# Mutating an antibody Fv against a retroviral aspartyl protease

The target is a retroviral aspartyl protease from Chloroflexota, possibly a single domain: MGSFSTTVRVGNPAGGDTFEVEALVDTGASHSMFPTSLLDALHIARRSQFDGTLADGSEVSYWSGWALIGIDGEEATCRVIFGPEGDDSSVVGSTTLQMLMFKVDPVREVLEPTTRIRL

The starting Fv, numbered sequentially along each chain: VH: QVQLVQSGAEVKKPGASVKVSCKASGYTFTEHAYNWVRQATGQGLEWMGGMDLKKKMIGYAQKFQGRVTMTTNTAISTAYMELSSLRSEDTAVYYCVRGSYVYREGEYYALYEPWGQGTLVTVSS VL: QSVLTQPPSASGTPGQRVTISCSGSSSLLERMTISWYQQLPGTAPKLLIYSNNYRLSGVPDRFSGSKSGTSASLAIGGLQSEDEADYYCAALYEGLEPHAVFGGGTRLTVL

Predicted structure:
């Protein structure tokens, strides 16, 4: 039943400053989400909007963009959501984990490289 | 009193590393951020990176990515910045500065104070 | 290269009001707050103004800050010879620590 956090590097694919943050691993989320202030400091452009429904049924709209995301020794450009400010506001979603070739071990509460190899 | 006291001046040769310490007193060390800012002689202020101990977040300026390492020893309320592969262009005064928040009129506002006294690092052959 | 632009110098005579500007792109400054620092020769910078216009406790009220659009300003009223120093603006994103962007600095001369 545990959610857990991991250290995530976040940057602009074009270069620049970088951040390492603690992010909640949430496979129920499709996309990773980071504070808007962090993405703005990285100069991540707003590319498209996503609409979503919160648990209480209310509708929200978020901007998305493309950020360079790293976990351990793996790194890829991933779509990210411009999210709210505050503690515990960073989330790693399932598409980011798939692009980085990680799976969740829910018992040990860690990320592991996938055991499947593409040749 | 709230203060940051830095380690003393250093003279290094090119290719070496330097580690500057920044000891905090007068407040709870782990509830704040610690930023490193340098200033070459006659030049402006340059942010190098920082570490927020409460949010567990680290930022790196592009220019120093891969050369700067920031660590802490919470038992003695001390932050460290290590700069590797030194060059003559790294000759500068290195400051640590606390990042914190103040609550006013229903909002939190970020501010940088206090500053350490600075540490001169000279890189020469 | 600084994303915040300050004039490299400014001057005034005792008693005058002097302003020092700090400019950046509108998209960045709309999400940032501006702080101002005084650096006397041979010393560490000293915070004067945080969050655009709040004076730190102990700073004389002749120092004031403002921000509008793509620009921020430090005003020094009743200029005194002791005000001769370097002045830096810095931008912070609200809710983001650690991170700061410094302006290039302005050397104020009191004539």
């Amino acid at each position: 039943m545990g959610s857990f956090s991991t250290t995530v590097r976040v940057g602009n694919p074009a270069g620049g400053d970088t951040f390492e943050v603690e992010a909640l691993v949430d496979t129920g989320a499709s996309h990773s989400m980071f504070p808007t202030s962090l993405l703005d400091a990285l100069h991540i452009a707003r590319r498209s909007q996503f609409d979503g429904t919160l648990a209480d049924g209310s509708e929200v709209s978020y901007w998305s963009g493309w950020a360079l995301i790293g976990i351990d020794g793996e790194e890829a450009t991933c779509r990210v959501i411009f999210g709210p400010e505050g503690d515990d506001s960073s989330v790693v979603g399932s598409t980011t984990l798939q692009m980085l070739m990680f799976k969740v071990d829910p018992v040990r509460e860690v990320l592991e490289p996938t055991t499947r190899i593409r040749l | 009193q709230v203060q940051l006291v830095q380690s003393g001046a250093e003279v290094k040769k090119p290719g070496a590393s330097v580690k500057v310490s920044c000891k905090a007193s007068g407040y709870t060390f782990t509830e704040h951020a610690y930023n490193w800012v340098r200033q070459a002689t006659g030049q402006g202020l340059e942010w190098m990176g920082g570490m927020d101990l409460k949010k567990k977040m680290i930022g790196y300026a592009q220019k120093f990515q891969g050369r700067v390492t920031m660590t802490t020893n919470t038992a003695i309320s001390t932050a460290y910045m290590e700069l590797s592969s030194l060059r003559s262009e790294d000759t500068a005064v290195y400051y640590c500065v606390r990042g914190s928040y103040v609550y006013r009129e229903g909002e939190y506002y970020a501010l940088y104070e206090p500053w350490g006294q600075g540490t001169l690092v000279t890189v020469s052959s | 290269q600084s994303v915040l632009t300050q004039p490299p110098s400014a001057s005034g005579t005792p008693g005058q009001r002097v302003t020092i500007s700090c400019s950046g792109s509108s998209s960045l400054l709309e999400r940032m707050t501006i702080s101002w620092y005084q650096q006397l020769p041979g010393t560490a910078p000293k915070l004067l103004i945080y969050s655009n216009n709040y004076r730190l406790s102990g700073v004389p009220d002749r120092f004031s800050g403002s921000k509008s659009g793509t620009s921020a300003s430090l005003a020094i009223g009743g200029l005194q010879s002791e005000d001769e120093a370097d002045y830096y603006c810095a931008a912070l994103y609200e809710g983001l620590e650690p991170h700061a962007v410094f302006g290039g600095g302005t050397r104020l001369t009191v004539l």

Every structure and every change in binding described here comes from computation, not experiment.

1. The first mutant has asparagine in place of VH Gly59 and leucine in place of VL Pro98. Both original residues graze target Phe19, and the glycine also brushes Thr18. Predicted binding is greatly reduced, so the starting Fv remains the working design. No reliable complex emerges; crowding near Phe19 or loss of proline's rigidity could be responsible.

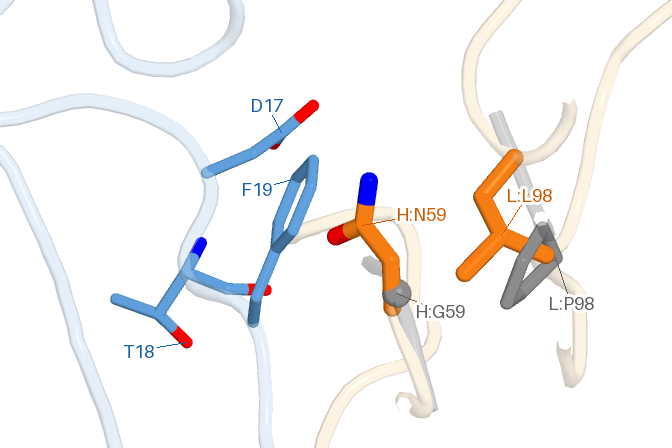
Asparagine for VH Gly59 and leucine for VL Pro98, with old side chains gray, new ones orange, and target Asp17, Thr18 and Phe19 blue. Dashes in these pictures mark polar contacts in a single prediction; the text counts only contacts that most of the models share.

2. Asparagine goes in place of VH Ile58, whose backbone hydrogen-bonds to that of target Glu20, and tyrosine in place of neighboring VH Gly59. The pair is predicted to be highly deleterious, and the binding geometry becomes uncertain. Asparagine could make the same backbone bond, but a bulky ring next door may force the paired strands apart.

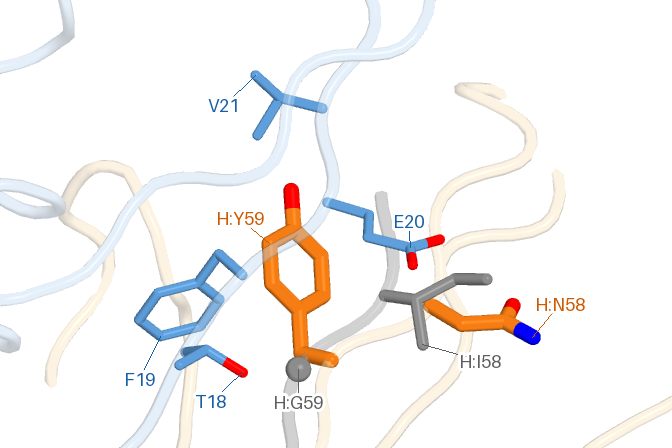
Asparagine for VH Ile58 and tyrosine for VH Gly59, overlaid on the working design beside target Thr18 to Val21.

3. This mutant carries tyrosine in place of VH Lys55 and serine in place of VL Gly95, which lightly contact target Asp87 and Ser37, respectively. The modelled interaction gets much weaker. With no dependable structure, the cause is unclear: lysine's charge may suit Asp87, or the VL loop may need glycine's flexibility.

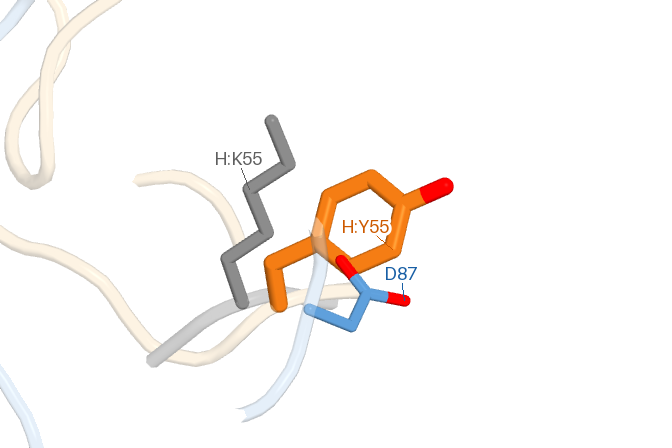
Tyrosine for VH Lys55, overlaid on the working design near target Asp87.

4. Tryptophan stands in place of both VL Tyr93 and VL Glu94. The tyrosine lies against target Asp40 and Ala41 and hydrogen-bonds to the Asp40 backbone, while the glutamate skims target Ser37. The change is predicted to destabilize the complex severely. The Fv cannot be placed reliably, perhaps because two indole rings are too large beside this target helix.

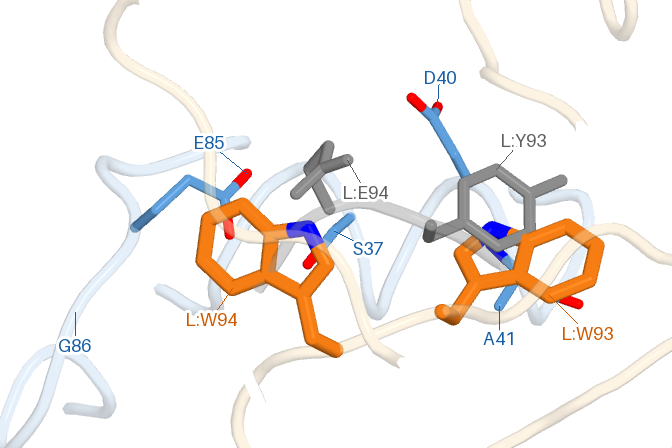
Tryptophans for VL Tyr93 and Glu94, overlaid on the working design near target Ser37, Asp40 and Ala41.

5. Arginine is put in place of VL Leu28, which touches target His43, and tyrosine in place of VL Leu96, which nestles among target Phe19, Ser37 and Leu38. Predicted binding is reduced. The arginine keeps the His43 contact and adds a hydrogen bond, but the tyrosine finds no lasting partner. Lost hydrophobic packing probably outweighs the new bond.

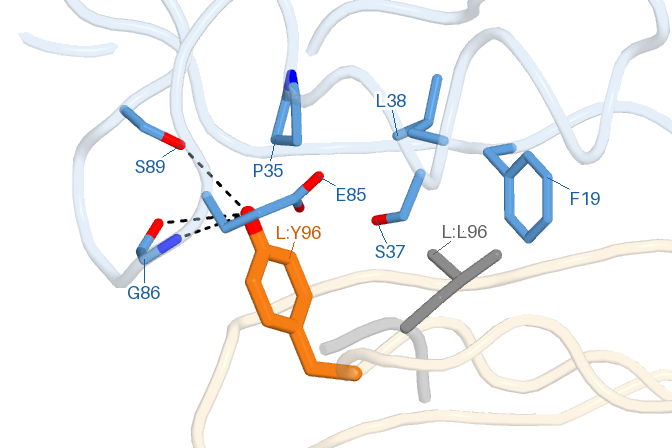
Tyrosine for VL Leu96, near target Phe19, Ser37 and Leu38.

6. Glutamine appears in place of both VH Gly59, beside target Thr18 and Phe19, and VL Arg31, which forms a salt bridge with target Asp40 but sits near the like-charged Arg46. This combination is predicted to be very harmful and yields no trustworthy complex. Any relief of repulsion presumably fails to offset losing the salt bridge, filling the space at the glycine, or both.

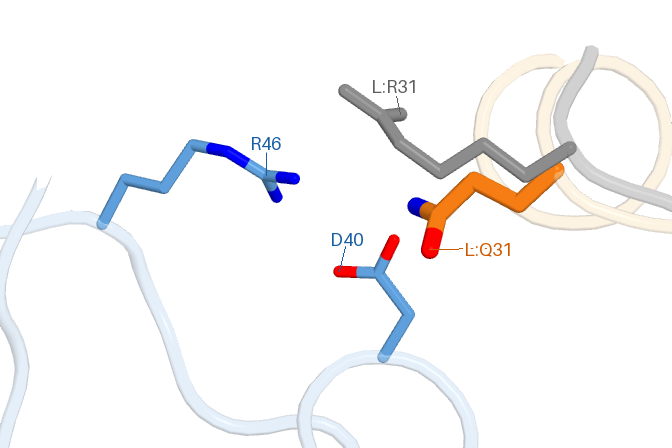
Glutamine for VL Arg31, overlaid on the working design near target Asp40 and Arg46.

7. Isoleucine goes in place of VH Leu111, which has no persistent target contact, and tyrosine in place of VL Leu28, next to target His43. The modelled interaction gets stronger, and this mutant becomes the working design. The isoleucine likewise makes no lasting contact, while the tyrosine rests on His43. An aromatic ring may fit the imidazole better, though an indirect contribution from the VH mutation cannot be excluded.

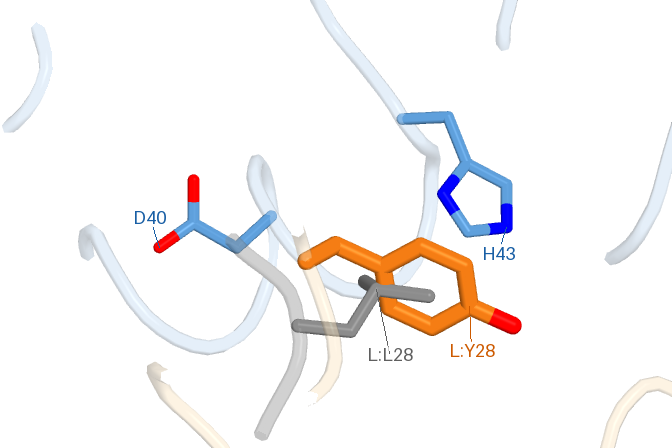
Tyrosine for VL Leu28, near target Asp40 and His43.

8. This mutant has isoleucine in place of both VL Tyr28, on target His43, and VL Leu96, against target Phe19, Ser37 and Leu38. Predicted binding is sharply reduced, with no well-defined arrangement of the partners. Isoleucine branches closer to the backbone than leucine and may fit the hydrophobic patch poorly; losing the ring at VL position 28 may also matter.

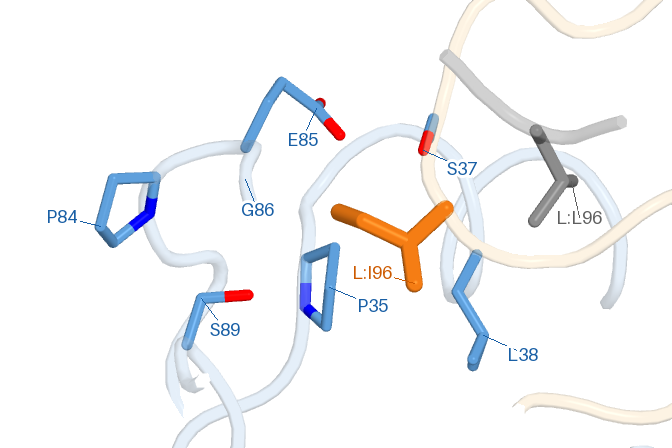
Isoleucine for VL Leu96, overlaid on the working design near target Pro35, Ser37 and Leu38.

9. Asparagine stands in place of VH Met57, which contacts target Phe19, Val21 and Leu38, and valine in place of VL Leu96, which shares that patch. The mutations are predicted to be strongly deleterious. No convincing complex forms, plausibly because a polar amide and a shorter side chain cover this nonpolar surface badly.

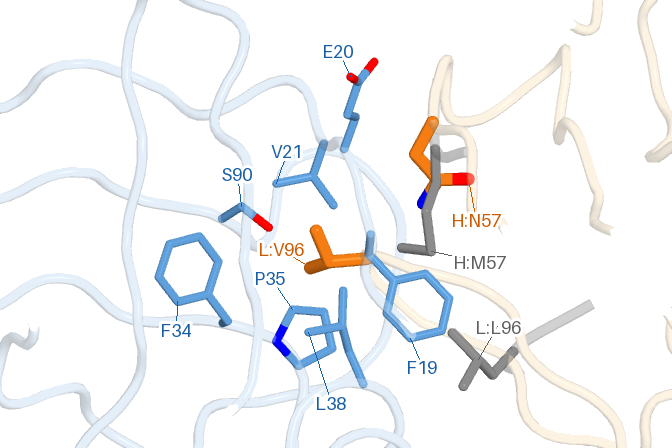
Asparagine for VH Met57 and valine for VL Leu96, overlaid on the working design near target Phe19, Val21 and Leu38.

10. Histidine is put in place of VH Lys56, which leans on target Glu22, and threonine in place of VL His99, which hydrogen-bonds to target Asp17 and touches Phe19 and Ala41. The modelled interaction gets far weaker, and the new contacts cannot be assigned. Threonine may be too short to reach Asp17, and a mostly neutral histidine would attract Glu22 less than lysine does.

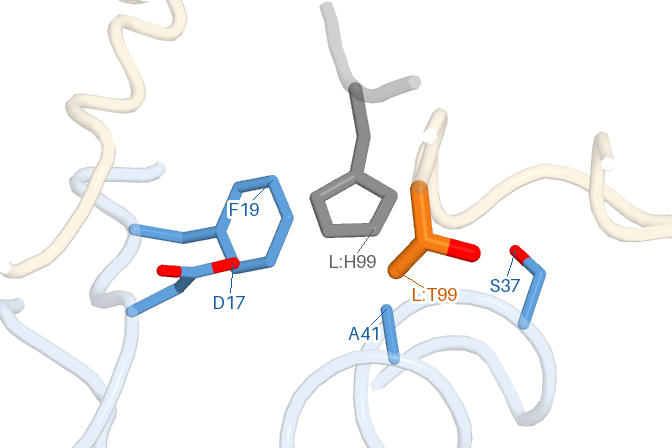
Threonine for VL His99, overlaid on the working design near target Asp17, Phe19 and Ala41.

11. This mutant carries tryptophan in place of VH Tyr112, which lacks a stable target contact, and histidine in place of VL Tyr28, on target His43. The pair is predicted to be beneficial, and both mutations join the working design. The histidine now touches target Asp40 as well as His43, whereas the tryptophan gains no steady partner. The smaller polar ring may suit this polar site, although the tryptophan could help by shaping its own loop.

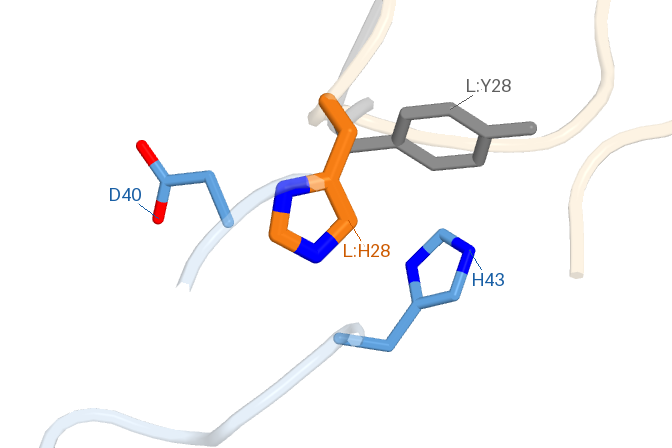
Histidine for VL Tyr28, near target Asp40 and His43.

12. Threonine goes in place of VH Gly59, by target Thr18 and Phe19, and tyrosine in place of VL His99, the partner of target Asp17. Together they are predicted to destabilize the complex greatly, leaving its geometry unresolved. Both enlarge residues bordering Phe19, so crowding is plausible, as is loss of the Asp17 hydrogen bond.

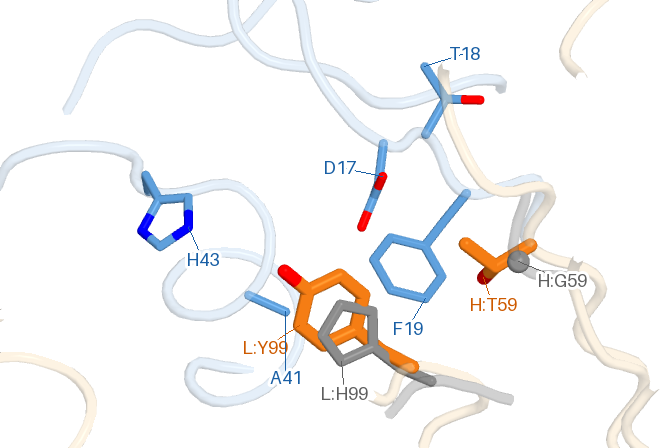
Threonine for VH Gly59 and tyrosine for VL His99, overlaid on the working design near target Asp17, Thr18 and Phe19.

13. Serine appears in place of both VH Gly59, by target Thr18 and Phe19, and VL Tyr93, which now covers target Ser37, Asp40 and Ala41. Predicted binding is much reduced, and no reliable structure results. Serine probably cannot span the helix as tyrosine does, and even its small side chain may be too much at VH position 59.

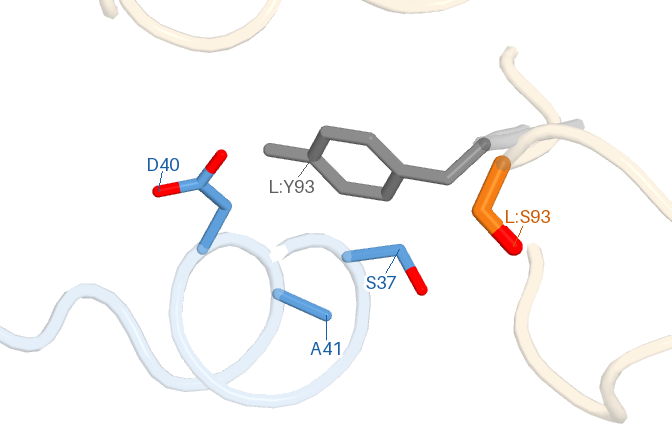
Serine for VL Tyr93, overlaid on the working design near target Ser37, Asp40 and Ala41.

14. Lysine stands in place of VL His28, which touches target Asp40 and His43, and isoleucine in place of VL Tyr93, on the target helix. The change is predicted to be very harmful. The lysine holds no contact, and the isoleucine reaches only target Ala41. VL Leu96 also loses target Ser37, and VL His99 loses Ala41, suggesting that the whole loop sits less snugly on the helix.

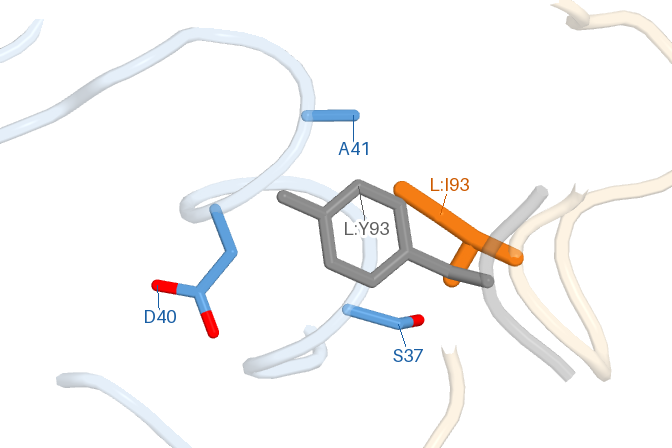
Isoleucine for VL Tyr93, near target Ser37, Asp40 and Ala41.

15. Phenylalanine is put in place of VH Ile58, the backbone partner of target Glu20, and asparagine in place of VL His28, against target Asp40 and His43. The modelled interaction gets much weaker. The backbone bond survives, but the asparagine trades packing for a hydrogen bond to His43, and VH Gln65 loses its hydrogen bond to target Thr18. Poorer packing or a shift along the target strand could explain the result.

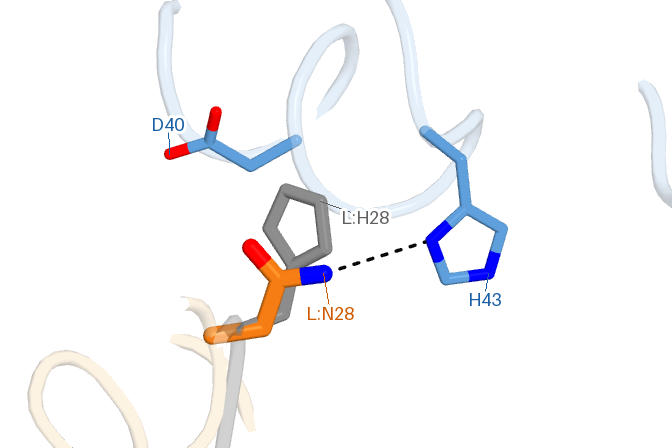
Asparagine for VL His28, near target Asp40 and His43.

The best design overall is mutant 11, whose predicted binding is improved over the start and whose interface is modelled with confidence. It has isoleucine in place of VH Leu111, tryptophan in place of VH Tyr112 and histidine in place of VL Leu28.

Its sequence: VH: QVQLVQSGAEVKKPGASVKVSCKASGYTFTEHAYNWVRQATGQGLEWMGGMDLKKKMIGYAQKFQGRVTMTTNTAISTAYMELSSLRSEDTAVYYCVRGSYVYREGEYYAIWEPWGQGTLVTVSS VL: QSVLTQPPSASGTPGQRVTISCSGSSSHLERMTISWYQQLPGTAPKLLIYSNNYRLSGVPDRFSGSKSGTSASLAIGGLQSEDEADYYCAALYEGLEPHAVFGGGTRLTVL

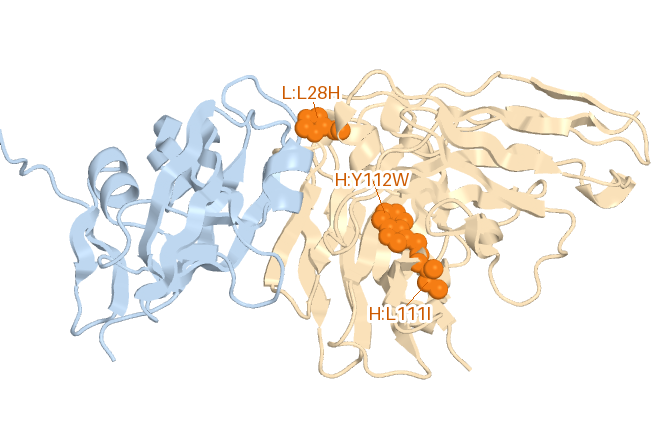
The final complex, with the target pale blue, the Fv pale orange and side chains that differ from the start as orange spheres.

The predictions favor a binder that grips both a strand and a helix of this target. The backbones of VH Ile58 and Tyr60 pair with target Glu20 and Thr18, supported by hydrogen bonds from VH Gln62 and Gln65. Glycine is favored at VH position 59, since every mutant replacing it has far weaker predicted binding. The patch around target Phe19 and Leu38 appears to need well-fitted nonpolar side chains, here VH Met57 and VL Leu96.

Around the helix, the models favor rings: tyrosine at VL position 93, histidine at VL position 99, where it also reaches target Asp17, and histidine or tyrosine at VL position 28, against target His43. Positive side chains at VH Lys55, VH Lys56 and VL Arg31 complement target Asp87, Glu22 and Asp40, respectively.

The predictions disfavor crowding the paired strands, reshaping VL Tyr93, Leu96 or His99, removing those charges, and exchanging packing for an isolated hydrogen bond. Because every mutant changes two residues, each preference at a single position remains an inference.